# Shaping a minibinder against DinB

The surface our binder covers on damage-inducible protein DinB, from Bacillales, is a patchwork of helices and loops. It offers a polar loop, a pair of acidic side chains and several aromatic rings. Our 83-residue minibinder lies across it mainly with its third and fourth helices. Every structure here, and every effect on binding, comes from a prediction model's assessment of the interface, and none is measured.

The target sequence: MNEYIKSVLNQIHIAVNSTIDIMDKLETSDLAIQPTENKLSIGQLAAHLSLICQADLLISNEASEEQMSIFYSSNHLQTILEMKETLLANYNLLENRYLEYTKEELMQTTTSYWGVSYTRFEWLLEISSHLYHHRGQLHAMLVHCVGKDPEVALFE

The starting binder: SQREFFARLREALEGLDDEEVLPEVLEDIAEEVRGFEPTGPDAPRIRDFMNQLFAFVASGTTDKHEIHEYKAMFLGFLEEMSQ

The predicted pose of the binder on its target:
């Protein structure tokens, strides 16, 4: 069980580190860029990426809608430095929590406040998928819409 | 007023997780956002919130995870503004 968790955490860590590498290539002025008028800005997407590990960890432990509203209002990220530091800190919290779970806890089903049920193990797979989806979105916006290829390794 | 705008948005946001009314809720939110000009020291933050809300509405998403994440985030902002 621990070896399976370590493998999934390694893939998440790759996503986290490559996203930080992308953020290292951003300037403050990039955060306001909206590649498509009236759509998400680079900064809004980067801030979202920075919160996924902790937000989904809270959801996977049955946080209520109100608890998530408080989480988001407490985590208003404005600078690239804040986003990078928060992304890494949230990964470390996720890693530490998942390495502490027993096999019984990992196989326990938990339910999101909107009614989706997964085992804690499957929630970790969902977190990995969620990070890679939005990393792909951010990278594509920069390369294809902004013309600012970060030139980072997305995989090992 | 700005307070009345926030009250109407909060009410509309409660409809985001009801599939039967979702198209109407999204249209109502889009109209509220287009019709409001924020004022005061929080105006830049309110504009950023409104832009993110409009982008969410314009995406046309039916992804329940995304809908519920954004709903929680938007409700959190509105609660902060009511302080």
């Amino acid at each position: 069980m621990n070896e399976y968790i370590k493998s999934v955490l390694n893939q998440i860590h790759i996503a986290v580190n490559s996203t930080i590498d992308i953020m290292d290539k951003l300037e403050t002025s990039d955060l306001a860029i909206q590649p498509t008028e009236n759509k998400l800005s680079i900064g809004q997407l980067a801030a979202h990426l920075s919160l996924i590990c902790q937000a989904d960890l809270l959801i996977s432990n049955e946080a209520s809608e109100e608890q998530m509203s408080i989480f988001y209002s407490s985590n208003h990220l404005q600078t690239i430095l804040e986003m990078k530091e928060t992304l890494l800190a949230n990964y470390n919290l996720l890693e530490n929590r998942y390495l502490e779970y027993t096999k019984e806890e990992l196989m326990q089903t938990t339910t999101s406040y909107w009614g989706v049920s997964y085992t804690r193990f499957e929630w970790l797979l969902e977190i990995s998928s969620h990070l890679y989806h939005h990393r792909g979105q951010l990278h594509a916006m920069l390369v294809h819409c902004v013309g600012k290829d970060p030139e980072v390794a997305l995989f090992e | 007023s700005q307070r009345e705008f926030f009250a109407r948005l909060r009410e509309a946001l409660e409809g985001l997780d009801d599939e039967e009314v979702l198209p109407e809720v999204l249209e109502d939110i889009a109209e509220e956002v287009r019709g409001f000009e924020p004022t005061g020291p929080d105006a830049p933050r309110i504009r950023d919130f409104m832009n993110q809300l409009f982008a969410f509405v314009a995406s046309g998403t039916t992804d329940k995870h995304e809908i519920h994440e954004y709903k929680a985030m938007f409700l959190g902002f509105l609660e902060e503004m009511s302080q």

At the outset, binder helix 3 meets the target's Gln44 and its loop residues Asn38, Lys39 and Leu40. Helix 4 runs from the target's Asp56, Glu126, Tyr113 and Trp114 to its Glu65, Met68, Ser69 and Tyr72. Each round mutates the running best and is compared with it.

## Round 1: Phe54 to Ser

We begin on binder helix 3, where Phe54 rests against the target's Asn38, and mutate Phe54 to Ser. Predicted binding is essentially unchanged, so we keep the starting design. The small serine hardly reaches Asn38, which suggests that the ring's contact there is worth little.

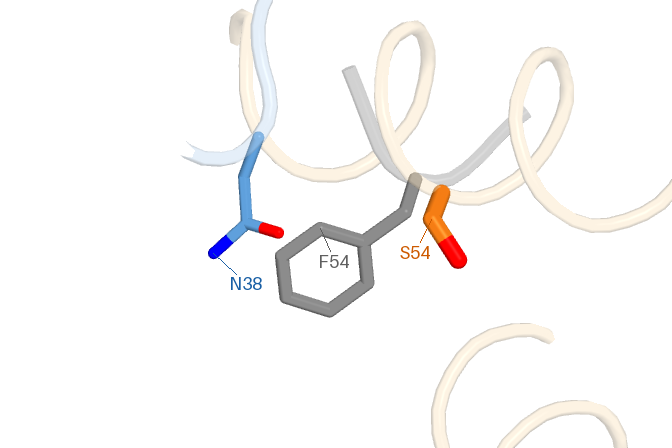
Phe54 to Ser beside target Asn38, with the old side chain gray, the new one orange and target residues blue. Throughout, dashed lines are the polar contacts of just the one model drawn; the text counts only contacts that most of the models share.

## Round 2: Arg45 to Gln, Glu80 to Gly

Next come Arg45 to Gln on helix 3 and Glu80 to Gly on helix 4. The old residues only graze the target, at His76 and Ser73 respectively. Computed binding goes down, and we drop the pair.

Gln45 brushes the target's Gln78, Gly80 has no lasting contact, and binder Asp48 loses its hydrogen bond to target Gln44. Glycine may also loosen the helix, but we cannot separate the two mutations.

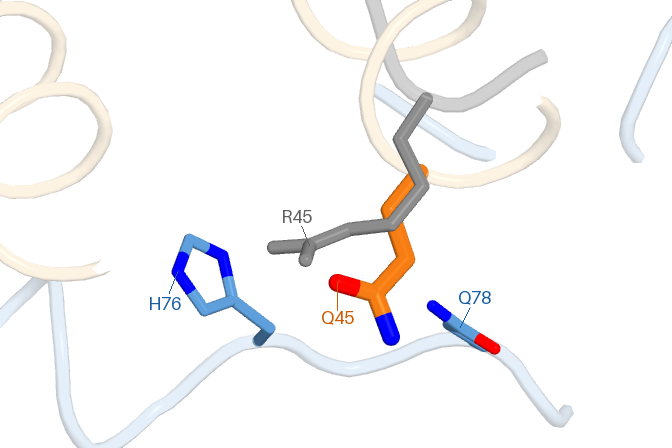
Arg45 to Gln, with target His76 and Gln78.

## Round 3: Asn51 to Gln

Binder Asn51, on helix 3, just skims the target's Gln44. Mutating Asn51 to Gln is predicted to strengthen binding, and this becomes the running best.

The glutamine hydrogen-bonds to Gln44 and to the backbone of target Lys39, and lies against target Gln34. The amide chemistry is the same, so the likely benefit is reach: an extra methylene brings it to its polar partners.

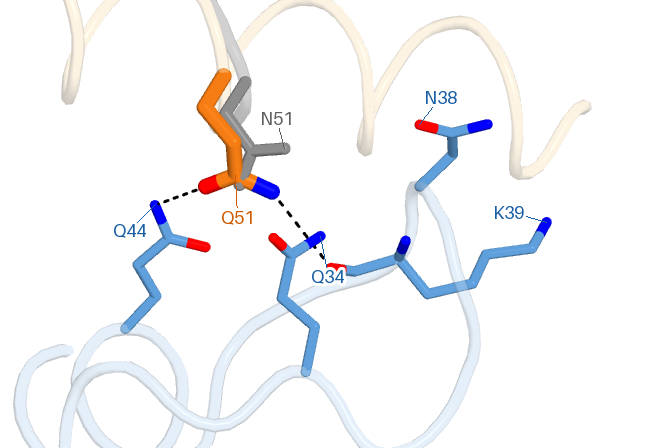
Asn51 to Gln among target Gln34, Asn38, Lys39 and Gln44.

## Round 4: His65 to Arg, His68 to Lys

On helix 4, we mutate His65 to Arg and His68 to Lys. His65 hydrogen-bonds to the target's Asp56 and Glu126 and leans on its Trp114. His68 sits against target Tyr113 and Trp114, with a backbone hydrogen bond to Tyr113. Predicted binding is much weaker, and neither mutation is kept.

Arg65 forms salt bridges with both acids, stays on Trp114 and hydrogen-bonds to target His130, while Lys68 keeps the histidine's contacts. Over on helix 3, though, Ala55 leaves target Leu40 and Ala58 loses its backbone hydrogen bond to target Lys39. The binder may be seated differently, but this round cannot tell us which mutation is responsible.

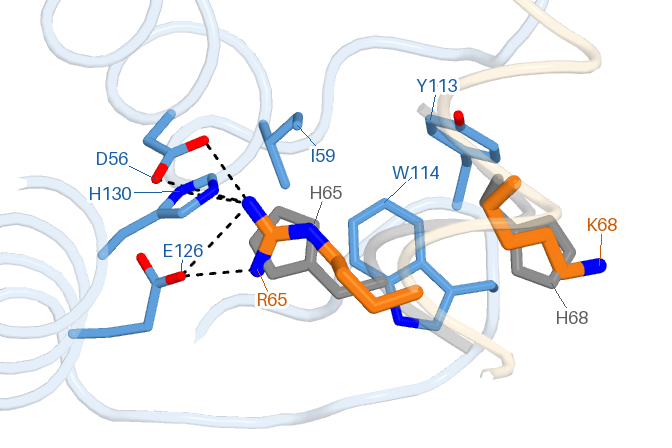
His65 to Arg and His68 to Lys, with target Asp56, Tyr113, Trp114, Glu126 and His130.

## Round 5: His68 to Lys

Now we make His68 to Lys alone, replacing the ring that lies on the target's Tyr113 and Trp114. The design is inferior by the score, so the histidine stays.

Lysine meets the same partners. Elsewhere contacts come and go: binder Arg34 finds target Asn38, for instance, while binder Gln51 loses the backbone of target Lys39. A flat imidazole probably suits this aromatic patch better than a flexible, charged chain.

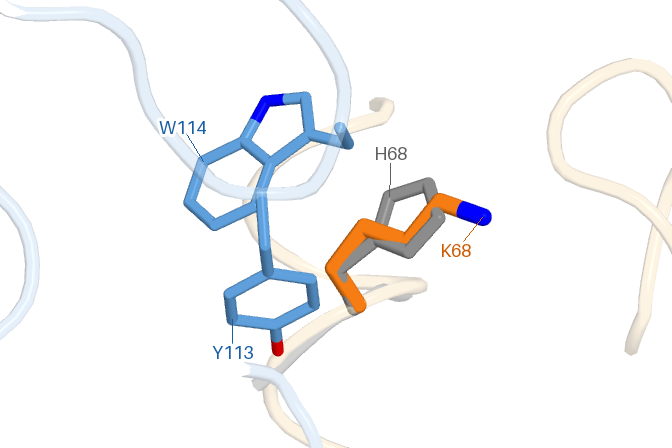
His68 to Lys against target Tyr113 and Trp114.

## Round 6: Gly76 to Ser

Further along helix 4, Gly76 lightly touches the target's Ser69 and Ser73. With Gly76 to Ser, computed binding drops sharply, and we keep the glycine.

The serine presses on Ser69 and hydrogen-bonds to the backbone at Ser69 and Ser73. Why would that hurt? Plausibly the helices pass so close here that even a small side chain costs more than its bonds repay.

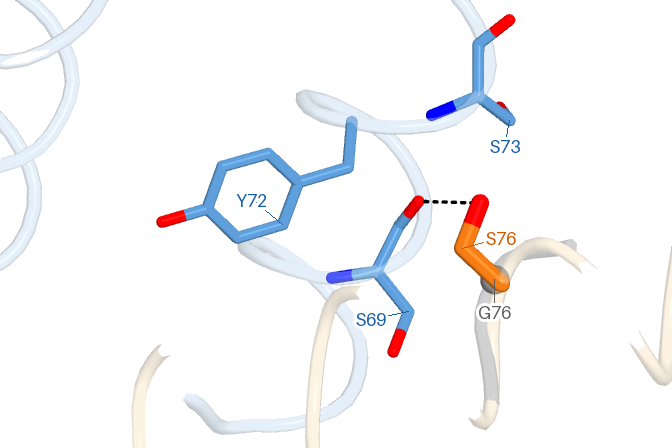
Gly76 to Ser, facing target Ser69, Tyr72 and Ser73.

## Round 7: Ser59 to Tyr, Met73 to Trp

Here we try Ser59 to Tyr and Met73 to Trp. Ser59, on helix 3, grazes the target's Lys39, and Met73, on helix 4, lies on its Tyr72. Together they are predicted to weaken binding, and we leave both behind.

Neither ring finds a new partner. Binder Leu75 gains contact with target Glu65, while binder Phe54 leaves target Asn38. The added bulk may shift the fit, though we cannot say at which position.

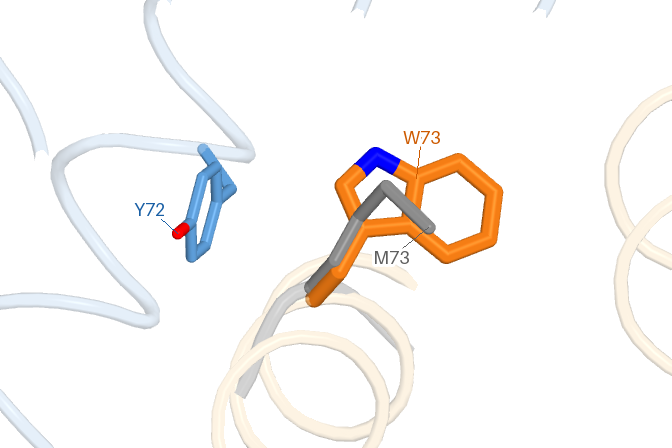
Met73 to Trp beside target Tyr72.

## Round 8: Ala55 to Pro

Ala55, within binder helix 3, nestles against the target's Lys39 and Leu40. We mutate Ala55 to Pro. The result is far inferior by the score and is discarded.

Proline holds Lys39 but loses Leu40. Binder Asp48 also gives up its bond to target Gln44, and binder Gln51 leaves target Gln34. Lacking a backbone NH, proline probably distorts the helix that presents these side chains.

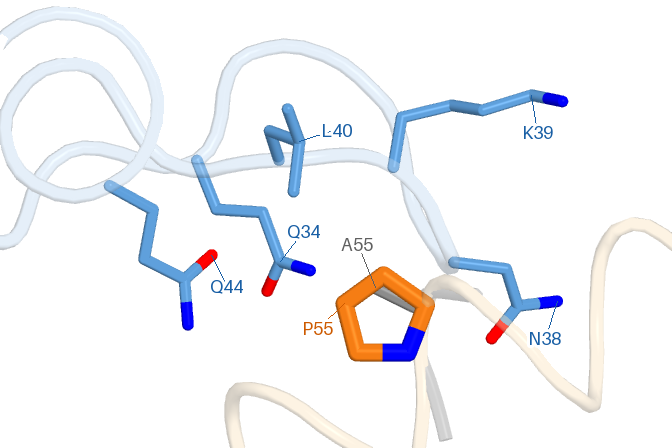
Ala55 to Pro, with target Gln34, Asn38, Lys39, Leu40 and Gln44.

## Round 9: His65 to Met

We return to binder His65, with its hydrogen bonds to target Asp56 and Glu126 and its contact with Trp114, and mutate His65 to Met. Computed binding stays about level, and the running best stands.

Methionine gives up the hydrogen bonds but lies against Trp114 and Glu126. Its packing may make up for the lost bonds, so histidine itself appears dispensable here.

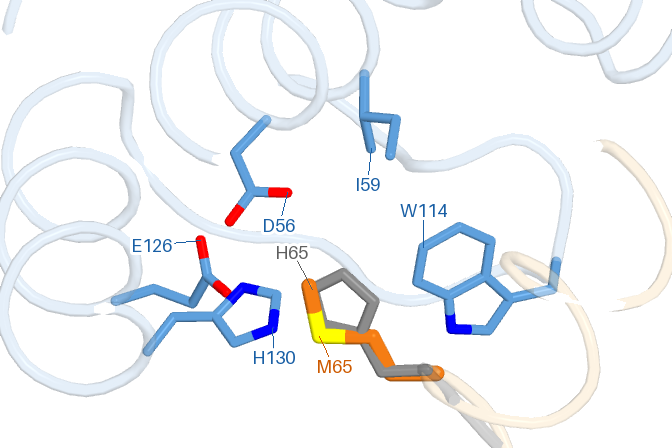
His65 to Met among target Asp56, Ile59, Trp114, Glu126 and His130.

## Round 10: Ala72 to Ile

Binder Ala72, on helix 4, sits against the target's Met68 and Tyr72 and makes a backbone hydrogen bond to its Ser69. Ala72 to Ile is predicted to weaken binding greatly, so the alanine remains.

The model can no longer place the binder with confidence, leaving us no new contacts to read. A space that fits a methyl group is probably too tight for a branched chain.

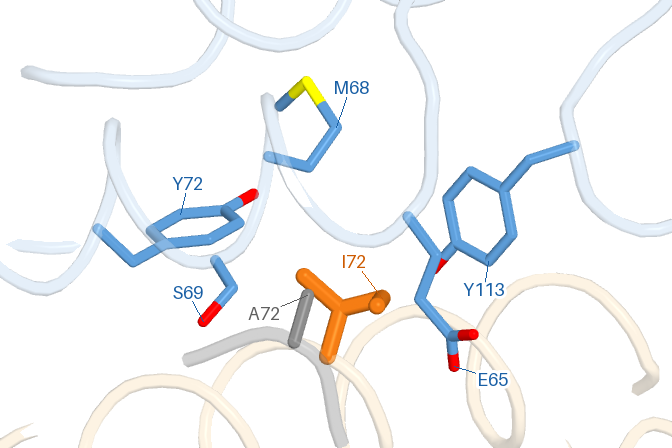
Ala72 to Ile, with target Glu65, Met68, Ser69, Tyr72 and Tyr113.

## Round 11: His68 to Lys, Leu78 to Val

This round combines His68 to Lys with Leu78 to Val, both on helix 4. His68 rests on target Tyr113 and Trp114, whereas Leu78 has no consistent target contact. Computed binding falls a long way, and we keep neither.

Lys68 again retains its partners and Val78 stays clear of the target, but binder Phe54 and Ala55 lose target Asn38 and Leu40 respectively. The drop exceeds that for lysine alone, so valine may add a penalty within the binder, being less suited to helices than leucine.

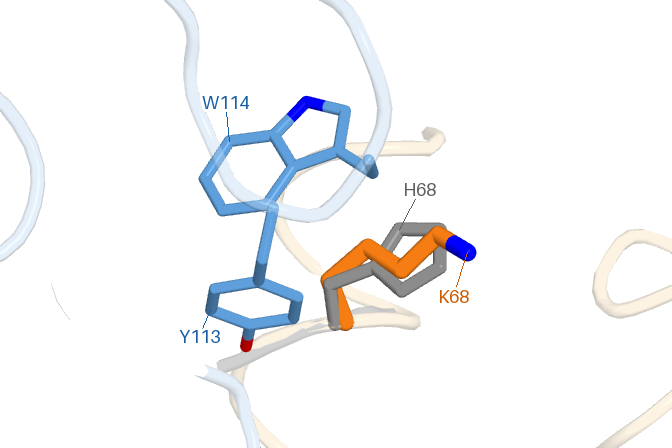
His68 to Lys next to target Tyr113 and Trp114.

## Round 12: Gln52 to Arg

On helix 3, Gln52 lies against the target's Gln44. After Gln52 to Arg, predicted binding is weaker, and the glutamine stays.

Arginine still touches Gln44 but gains no salt bridge. Meanwhile binder Ala55, Ala58 and His65 lose their links to target Leu40, Lys39 and Asp56 respectively. The longer, charged chain may nudge the whole binder out of position.

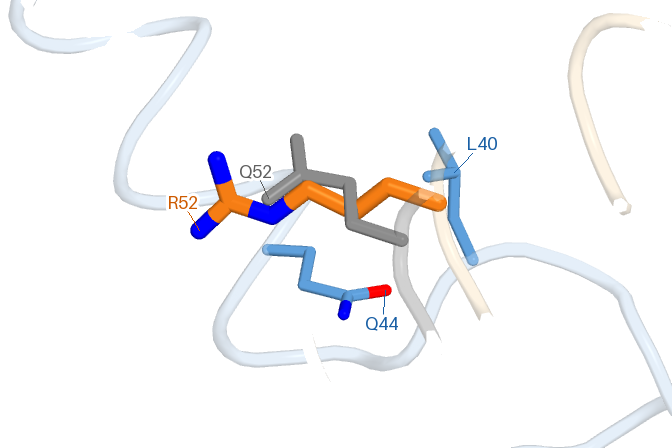
Gln52 to Arg, with target Leu40 and Gln44.

## Round 13: Ala58 to Thr, Phe77 to Tyr

We now mutate Ala58 to Thr and Phe77 to Tyr. Ala58, on helix 3, has a backbone hydrogen bond to target Lys39, and Phe77, on helix 4, makes only glancing contact with target His76. Computed binding goes up, and both join Gln51 in the running best.

Thr58 keeps the backbone bond and adds a side-chain bond to Lys39. Tyr77 settles against the target's Tyr72, Ser73 and His76, although binder Asp48 loses its bond to target Gln44. Each mutation brings a hydroxyl to a fairly polar surface, and either or both could account for the gain.

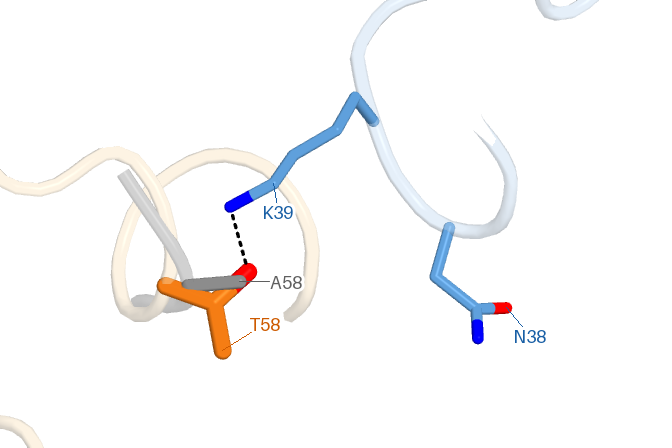
Ala58 to Thr beside target Asn38 and Lys39.

## Round 14: Glu14 to Asn, Glu80 to Lys

The mutations here are Glu14 to Asn and Glu80 to Lys. Glu14, on helix 1, sits near a like charge, the target's Glu65, and Glu80 now hydrogen-bonds to target His76. The score hardly distinguishes this design from the running best, which we retain.

Asn14 removes that charge pairing and makes no stable contact. Lys80 moves to target Ser73, touching it and bonding to its backbone. The effects may be small, or they may cancel.

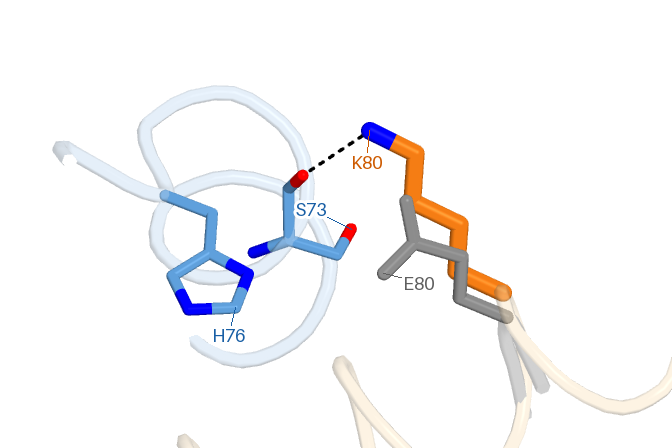
Glu80 to Lys, with target Ser73 and His76.

## Round 15: His65 to Arg

Binder His65 currently bonds to target Asp56 and Glu126 and touches Trp114 and His130. We mutate His65 to Arg on its own. Predicted binding is stronger, and this is the new running best.

Arginine makes salt bridges to both acids and stays on Trp114, so its positive charge is the likely advantage. Binder Asp48 regains target Gln44, while binder Thr58 loses its bonds to target Lys39. Recall that this mutation fared badly in round 4. There it came with Lys68 and without Thr58 and Tyr77, so context evidently matters.

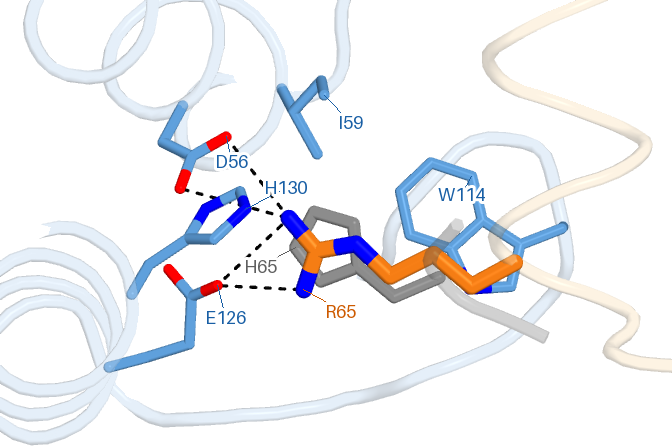
His65 to Arg among target Asp56, Ile59, Trp114, Glu126 and His130.

## Round 16: Gly76 to Thr

In this design, binder Gly76 makes a backbone hydrogen bond to the target's Ser69. With Gly76 to Thr, predicted binding is far weaker, and we set it aside.

No reliable placement of the binder emerges. Taken with the serine result, this suggests that the target helix leaves no room for a side chain.

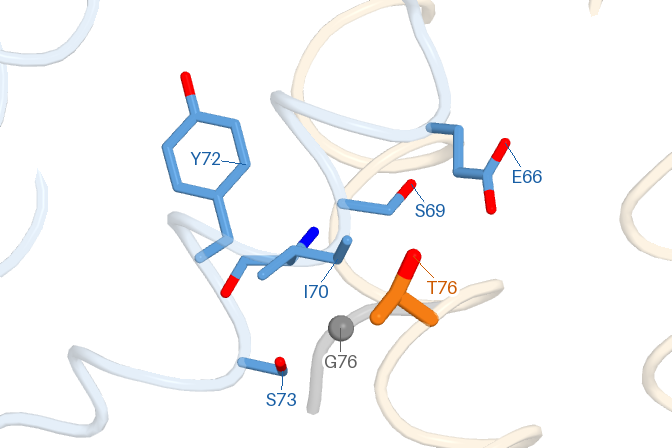
Gly76 to Thr, facing target Glu66, Ser69, Ile70, Tyr72 and Ser73.

## Round 17: Ser59 to Phe

Binder Ser59, on helix 3, now has no persistent contact with the target. We mutate Ser59 to Phe. Computed binding goes down steeply, so the serine stays.

Phe59 lies on target Lys39 and makes a backbone hydrogen bond to it. Far away, binder Arg45, Gly76 and Glu80 lose target Gln78, Ser69 and Ser73 respectively. A ring here may tilt the binder, which would also fit the tyrosine in round 7.

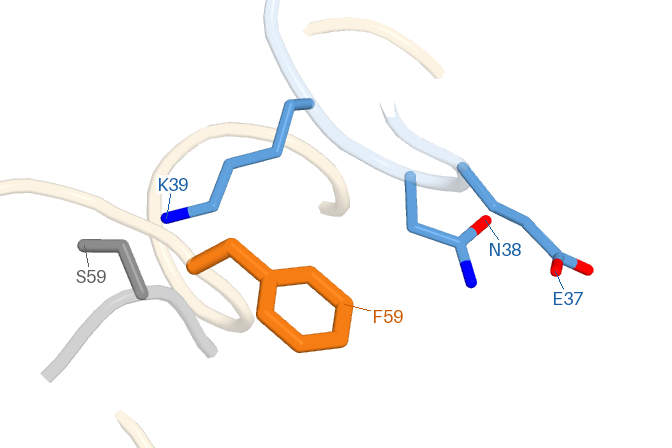
Ser59 to Phe, with target Glu37, Asn38 and Lys39.

## The resulting design

The best design overall comes from round 15 and carries Asn51 to Gln, Ala58 to Thr, His65 to Arg and Phe77 to Tyr. Its predicted binding is much stronger than the starting design's, and its interface is modelled with confidence.

Its sequence: SQREFFARLREALEGLDDEEVLPEVLEDIAEEVRGFEPTGPDAPRIRDFMQQLFAFVTSGTTDKREIHEYKAMFLGYLEEMSQ

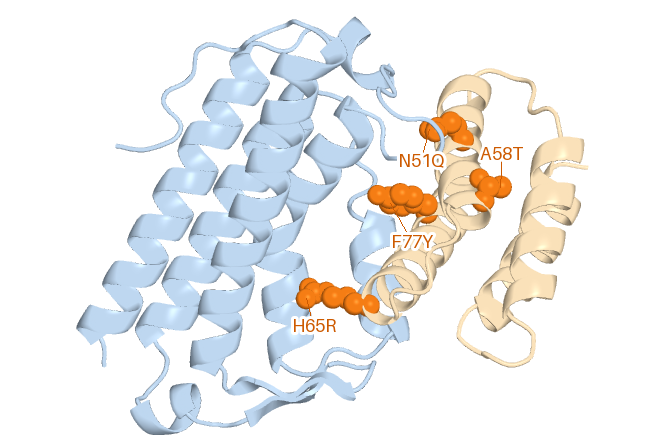
The final complex, with the target pale blue, the binder pale orange and the side chains that differ from the start as orange spheres.

## What this target wants

On binder helix 4, the predictions favor arginine at 65, facing the target's Asp56 and Glu126, with histidine at 68 against its Tyr113 and Trp114. They favor very small residues where the helices meet: alanine at 72 and glycine at 76. Binder Met73 and Tyr77 cover target Tyr72, and binder Lys71 pairs with target Glu65, though that salt bridge goes untested.

On helix 3, they favor neutral amides near the target's Gln44, with glutamine at 52 and a glutamine at 51 that also reaches target Gln34. Thr58 and Tyr77 are supported only as a pair, and only the tyrosine keeps its contacts in the final model.

The predictions argue against proline at binder position 55, arginine at 52, a large ring at 59, lysine at 68 and added bulk at 72 or 76. Above all, they favor side chains that reach their partners without crowding the interface, since a new local contact can come at the expense of the overall fit.